# A helical minibinder against a bacterial DUF86 domain-containing protein

Target sequence: MSQDILGDQQRHLAQLLEAIQRCAWFLQQSRNKVTWPMDGEWLADHKKDVALFETLAAINERFAKLQDSLASAMRHSALLAGEPTDSFLKVLALFEKQRVIDDISDWQRCRAIRNIAAHDYATHYAQIAEHFNLLNELADMLLLTSQRLVNWSAEQLQILPASQDFSTEFDSIFI

Starting binder, 79 residues: NYEEIMKAIREVKRRIEGGGKISLKQFLKLFDLIEKGDLSPEERRKLLEELDEVLELFEKQLRKDDDDDDDDEKPKKRQ

The two are predicted to dock like this:
């Protein structure tokens, strides 16, 4: 691999790590606007609360963005470490072995929940509340994975986020 | 047991291939079966590989539906 290509991959990972820190912090800020767990009857009583539903949409979007960014960063980290990247399941297995991910099944639960649109439950507020309560629980897994991957990349690859702009905010999630 | 869990995953795969709806509860049950199963590491890996294929197929079907709604203001992130 030419040094130009290797340097581009390193810079791309650094940019992904910065994006991960920023997305994780904004996800946490959106989660903090909601009292968990949500009650389905309470949600039905607030069905016309625009700010609440904008917050729920932001949580859903930021959850999905964080998982996508983590997936990309793990693949690039594996590539730079000289590990197989020909299937993403192999990348997940590496990071489970490295204890960046506690359990691949939880990663796959995150995929399932983010892909099932909340409007499939449009008239069933109890099901909408269950959806977001589970997503909120799984968000902790994505946040912890984010912290561990940033640390792993620093320790194993000597690659840091491209800027420190959100590093203090990101660290504050885990206090 | 490995064989029973593999059958359950493949049944979900067949439903998606036939255009059927799959609920979150059905996916969660599959993950619970793998987690609670008395499985060798190799058996667990094979089940996770099959489940990953099912999720990818499901994600592709969702993207087909989203192509008809390409003018939304919120990009959908799918993996």
């Amino acid at each position: 691999m030419s040094q130009d290509i290797l340097g581009d991959q390193q810079r791309h990972l650094a940019q992904l790590l910065e994006a991960i820190q920023r997305c994780a912090w904004f996800l946490q800020q959106s989660r903090n606007k909601v009292t968990w767990p949500m009650d389905g009857e309470w949600l039905a009583d607030h069905k016309k609360d625009v700010a609440l539903f904008e917050t729920l949409a932001a949580i859903n979007e930021r959850f999905a963005k964080l998982q996508d960014s983590l997936a990309s960063a793990m693949r690039h980290s594996a590539l730079l470490a000289g590990e197989p990247t020909d299937s993403f399941l192999k990348v997940l297995a590496l990071f489970e072995k490295q204890r960046v991910i506690d359990d691949i099944s939880d990663w796959q639960r995150c995929r399932a929940i983010r892909n099932i649109a909340a409007h499939d439950y449009a008239t069933h507020y109890a099901q909408i509340a269950e959806h977001f309560n589970l997503l909120n629980e799984l968000a902790d897994m994505l946040l912890l994975t984010s912290q561990r991957l940033v640390n792993w990349s620093a320790e194993q690859l000597q690659i840091l986020p491209a800027s420190q702009d959100f590093s203090t905010e990101f660290d504050s999630i885990f206090i | 047991n490995y064989e029973e869990i593999m059958k359950a995953i493949r049944e979900v795969k067949r439903r998606i291939e036939g255009g059927g709806k799959i609920s979150l509860k059905q996916f969660l049950k599959l993950f619970d079966l793998i987690e609670k199963g008395d499985l060798s590491p190799e058996e667990r890996r094979k089940l996770l590989e099959e489940l990953d294929e099912v999720l990818e197929l499901f994600e592709k079907q969702l993207r087909k539906d989203d192509d008809d709604d390409d003018d939304d203001e919120k990009p959908k992130k799918r993996q």

The site on this bacterial DUF86 domain-containing protein centres on a helix carrying Q108, R109, R111 and A112. D103 and I104 lie toward one end, with L89 nearby, and N115 and I116 toward the other. The starting binder covers this stretch with its second and third helices. Its L24, F27, L28, F31, L48, L55, F58 and L62 supply nonpolar packing, while its acidic residues pair with the two target arginines.

All structures and outcomes here come from computational prediction, and real binding may differ. Each step tests a mutation on the parent, meaning the best design up to that point.

## The tail and the surface around target R109

The first step, P75N, leaves the prediction essentially unchanged. Position 75 lies in the binder's C-terminal loop, where neither proline nor asparagine keeps a steady contact with the target. Elsewhere, binder E59 stops packing against target N115, at no apparent cost. The starting design remains the parent.

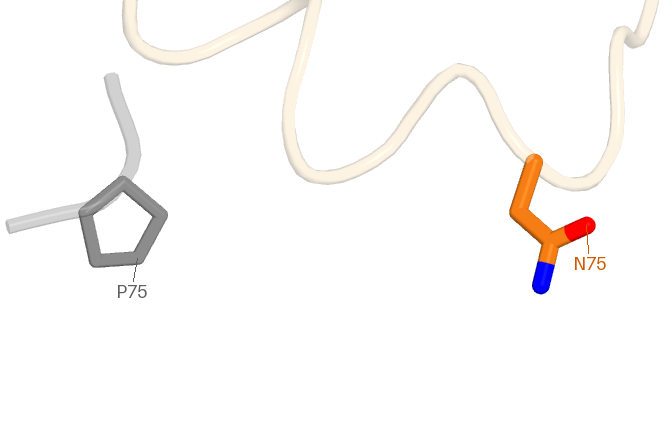
Close-up of P75N with the old binder laid onto the new pose, the old side chain in gray and the new one in orange; target residues, blue in these views, are too distant to be drawn here. The close-ups each come from a single predicted structure, whose polar contacts are dashed; the description keeps to bonds found in a majority of the models.

L28I, in the binder's second helix, comes out level with the parent. Leucine lies against target R109 and L134, whereas isoleucine touches only L134, and binder E59 again loses its packing on target N115. The position seems to tolerate either shape of aliphatic side chain. The parent keeps its leucine.

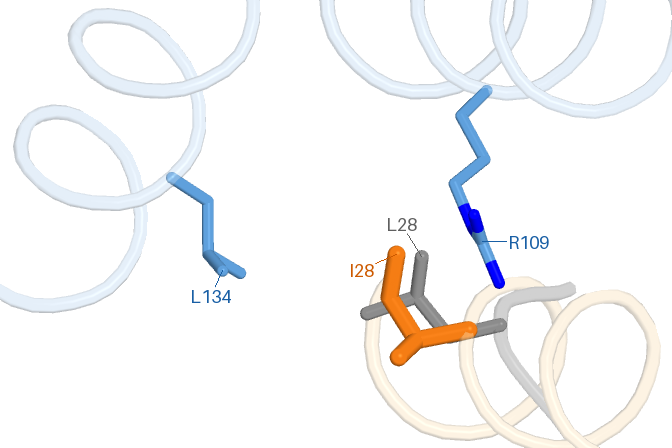
Close-up of L28I with target R109 and L134.

E35M gives a poorer predicted binder. The glutamate, further along the second helix, forms a salt bridge with target R109, although it also sits close to the like charge of target D103. Methionine would remove both the attraction and the repulsion. The model finds no reliable placement for this mutant, so its contacts cannot be read, but the salt bridge is plausibly worth more than the repulsion costs. E35 stays.

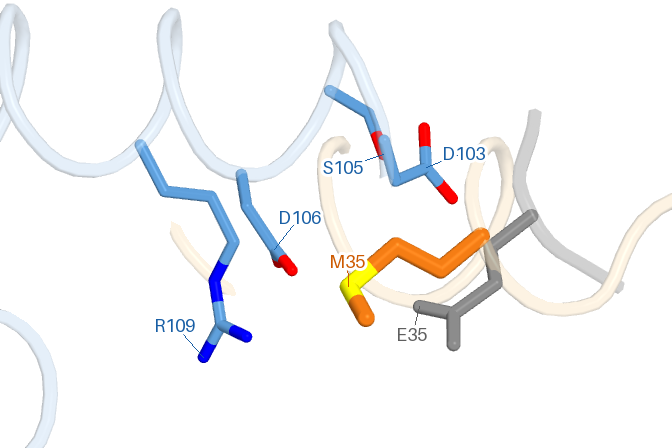
Close-up of E35M with target D103, S105, D106 and R109.

F31L comes out ahead in the prediction. The phenylalanine, in the second helix, rests on target Q108, R109 and A112. Leucine keeps Q108 and R109, exchanges A112 for S105 and adds a backbone hydrogen bond with R109. The binder shifts as a whole, bringing its E35 near the like charge of target D106 and ending the packing of its E59 on target N115. A smaller nonpolar side chain may let the helices settle together more comfortably than a rigid ring does. The F31L design becomes the parent.

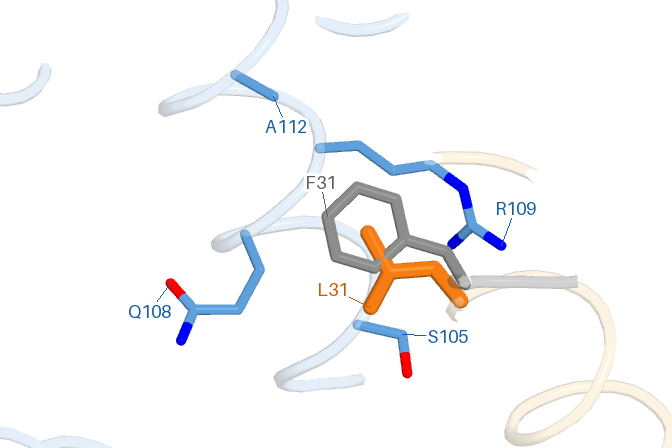
Close-up of F31L with target S105, Q108, R109 and A112.

## The third helix, from target Q108 to H119

With L55N, the design is less likely to bind, by the model. Binder L55 sits in the third helix and covers target Q108, R111 and A112. Asparagine hydrogen-bonds to Q108 and still touches R111, but loses A112. An amide probably makes a poor substitute for leucine on a surface formed by an alanine and the carbon stems of longer side chains. The mutation is dropped.

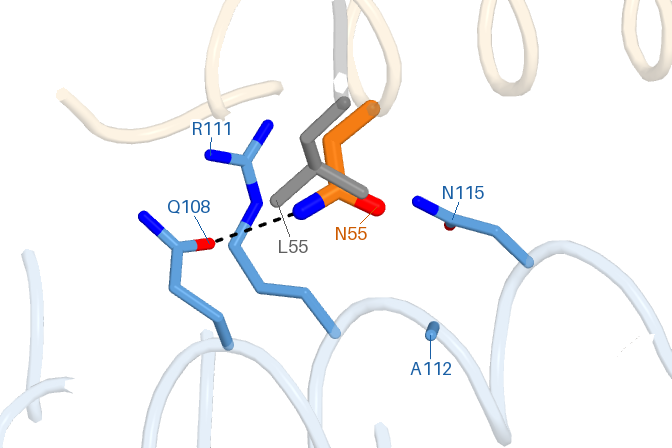
Close-up of L55N with target Q108, R111, A112 and N115.

F58D underperforms in silico. One helical turn beyond position 55, the binder's phenylalanine packs against target I116. Aspartate gives up that contact and hydrogen-bonds to target H119, while the binder moves and its L62 meets target A118. The likely difficulty is that a small charged group, costly to strip of water, replaces a large ring beside a hydrophobic patch. F58 is retained.

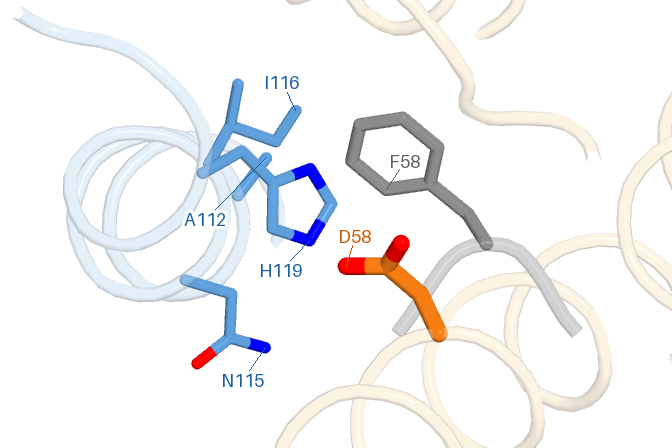
Close-up of F58D with target A112, N115, I116 and H119.

L62I makes no real difference to the score. Leucine and isoleucine both lie against target N115 and I116, so this part of the third helix appears indifferent to where the side chain branches. The parent is still the F31L design.

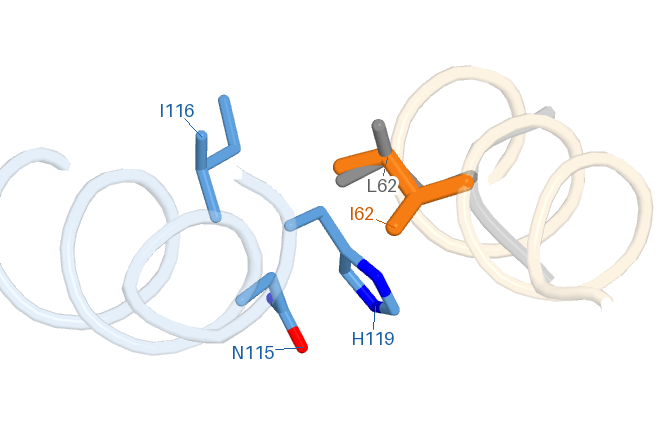
Close-up of L62I with target N115, I116 and H119.

## Target S105 and the middle of the site

E35D is superior by the score. Aspartate, one methylene shorter than glutamate, preserves the salt bridge with target R109 and gains a hydrogen bond to target S105. It remains near target D103 but is no longer close to D106. The shorter acid thus seems to keep the useful charge pairing while finding an extra partner and escaping some repulsion. Binder F58 loses contact with target I116, which does not cancel the gain. The parent is now F31L+E35D.

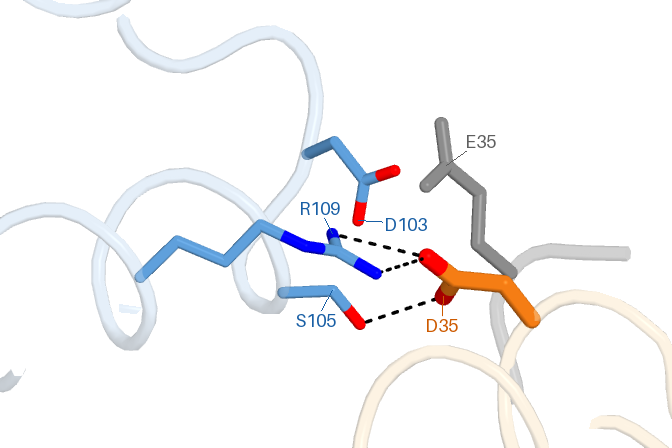
Close-up of E35D with target D103, S105 and R109.

On this parent, L55N falls far behind in the prediction. Packing on target Q108, R111 and A112 gives way to a hydrogen bond with Q108, contact with R111 and a backbone hydrogen bond with N115. Binder F27 and F58 pick up target I116, and F58 also meets N115, but F58 leaves A112 and binder L62 leaves I116. The new contacts apparently cannot repay the loss of nonpolar cover over A112. Leucine stays.

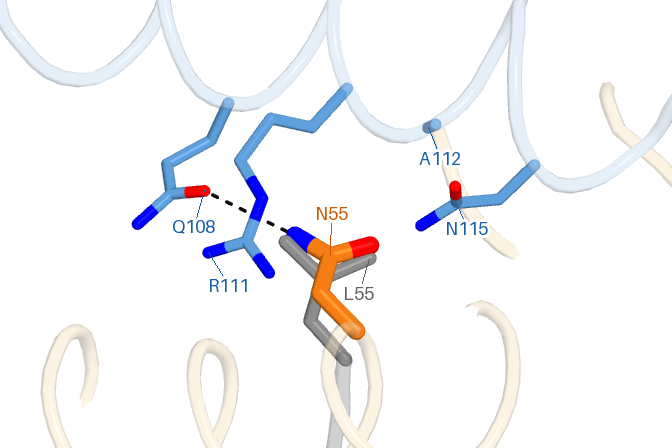
Close-up of L55N with target Q108, R111, A112 and N115.

L31K makes a much poorer predicted binder. The parent's leucine fits against target S105, Q108 and R109, and the lysine mutant has no dependable pose to compare with it. Chemistry suggests a reason: lysine would bring a positive charge into a packed spot right beside R109. The mutation is not carried forward.

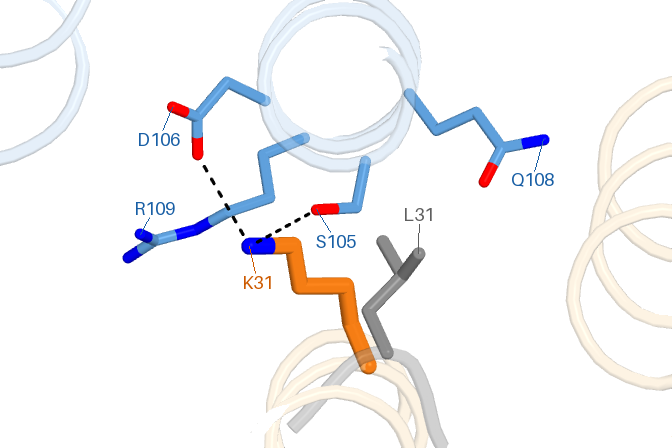
Close-up of L31K with target S105, D106, Q108 and R109.

## The edge at target L89 and A93

R45Y outperforms the parent in silico. In the binder's third helix, R45 only grazes target A93, while tyrosine packs against both A93 and L89. A broad aromatic ring probably suits these nonpolar residues better than a flexible charged side chain, and it extends the packed surface at the edge of the site. F31L+E35D+R45Y takes over as the parent.

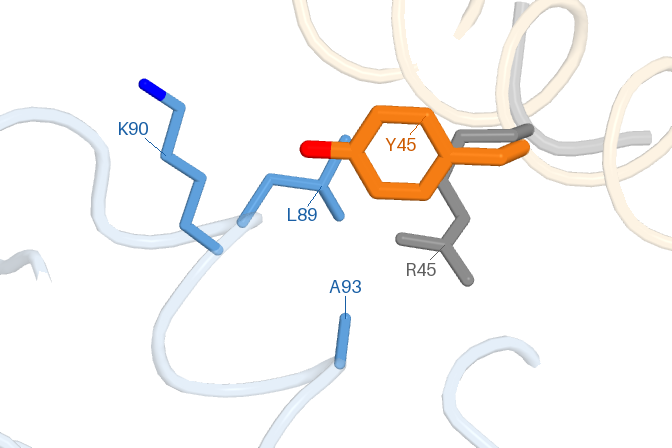
Close-up of R45Y with target L89, K90 and A93.

## Along target S105 to A112, and a position off the interface

With Y45 in place, L55N is far inferior by the score. Of the leucine's contacts with target Q108, R111 and A112, asparagine holds only R111, and it makes no hydrogen bond. Binder F58 moves from target A112 to I116, E59 packs on target N115, and D66 is no longer near the like charge of target D120. In every background tested, asparagine loses A112 and the prediction suffers, which points to a need for nonpolar packing at position 55. The parent is unchanged.

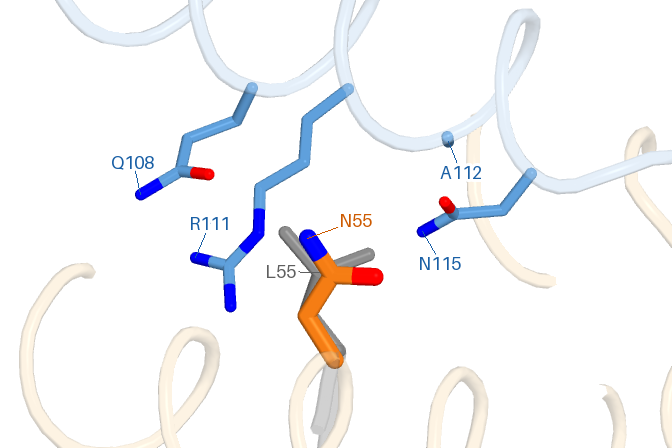
Close-up of L55N with target Q108, R111, A112 and N115.

L31F, which restores the starting residue, leaves the design much less likely to bind, by the model. The ring touches target Q108 and R109 but lacks the leucine's contact with S105, and binder L62 loses target I116. This agrees with the earlier exchange in the opposite direction. Hydrophobicity alone does not seem sufficient here, and size and shape probably matter too. L31 is kept.

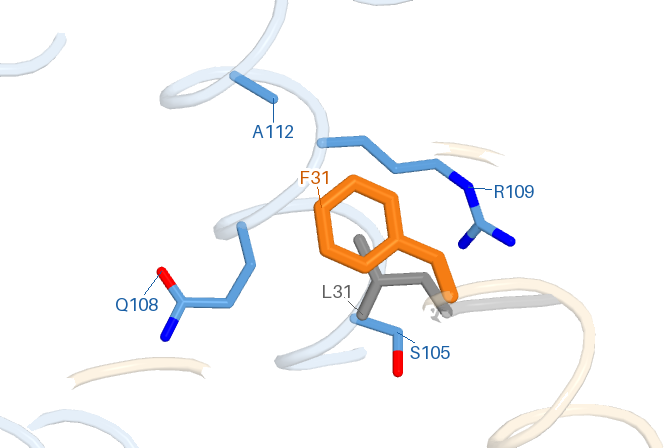
Close-up of L31F with target S105, Q108, R109 and A112.

D35H underperforms by a wide margin in silico. Histidine replaces the repulsion from target D103 with a hydrogen bond to it, but forfeits both the salt bridge to R109 and the hydrogen bond to S105. Taken with the methionine result, this suggests that a negative charge facing R109 matters more than relieving the repulsion. D35 stays.

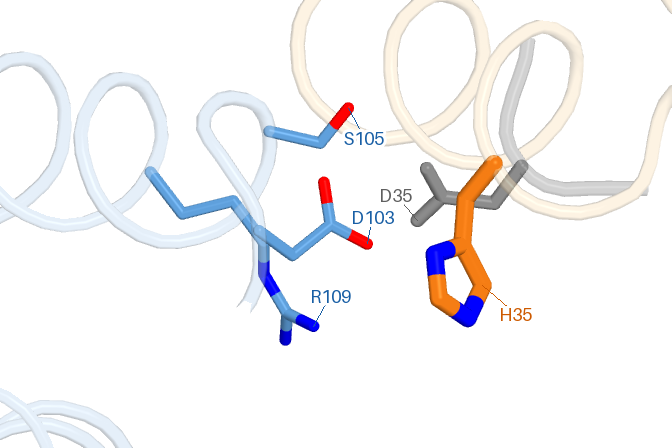
Close-up of D35H with target D103, S105 and R109.

K25R neither gains nor loses appreciably in the prediction. The swap conserves a positive charge in the binder's second helix, and neither side chain makes lasting contact with the target. The parent keeps K25.

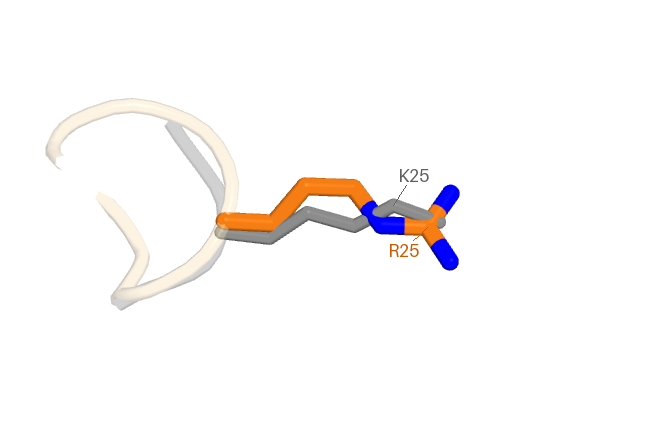
Close-up of K25R, with no target residue near enough to be drawn.

## The interface as a whole

The best design is F31L+E35D+R45Y. It is a far better predicted binder than the starting design, and its interface is modelled with confidence.

Final sequence: NYEEIMKAIREVKRRIEGGGKISLKQFLKLLDLIDKGDLSPEERYKLLEELDEVLELFEKQLRKDDDDDDDDEKPKKRQ

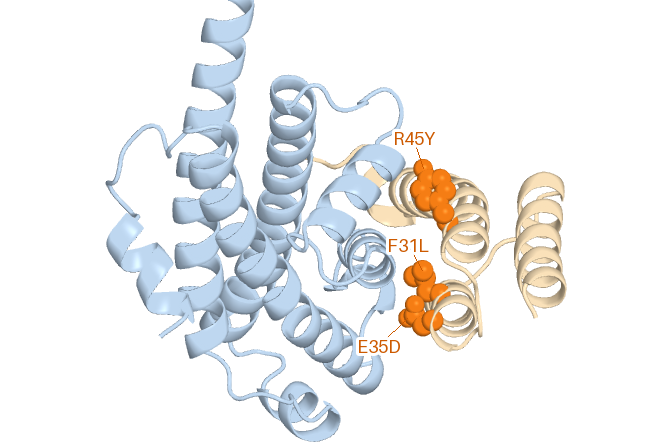
The whole final complex, with the target in pale blue, the binder in pale orange and the side chains that differ from the start as orange spheres.

The predictions favor a nonpolar core over the target's central helix. They prefer leucine at binder position 31, against target S105, Q108 and R109, and at position 55, against Q108, R111 and A112. Phenylalanine at binder position 58 adds cover on target A112, and tyrosine at 45 reaches target L89 and A93. Binder positions 28 and 62 accept leucine or isoleucine.

Around that core, the model favors acids facing the target's arginines, particularly a short aspartate at binder position 35 that engages both R109 and S105. Binder D32 also pairs with target R109, D52 and E59 with target R111, and R44 with target E96 and D103. These pairings, like the packing of binder L24, F27 and L48, appear in the final model but are not tested by mutation.

The predictions argue against phenylalanine or lysine at binder position 31, losing the acid at 35, and trading nonpolar packing at 55 or 58 for a small polar side chain, even one that gains a hydrogen bond. The mutations tried away from the target, at binder positions 25 and 75, have little computed effect.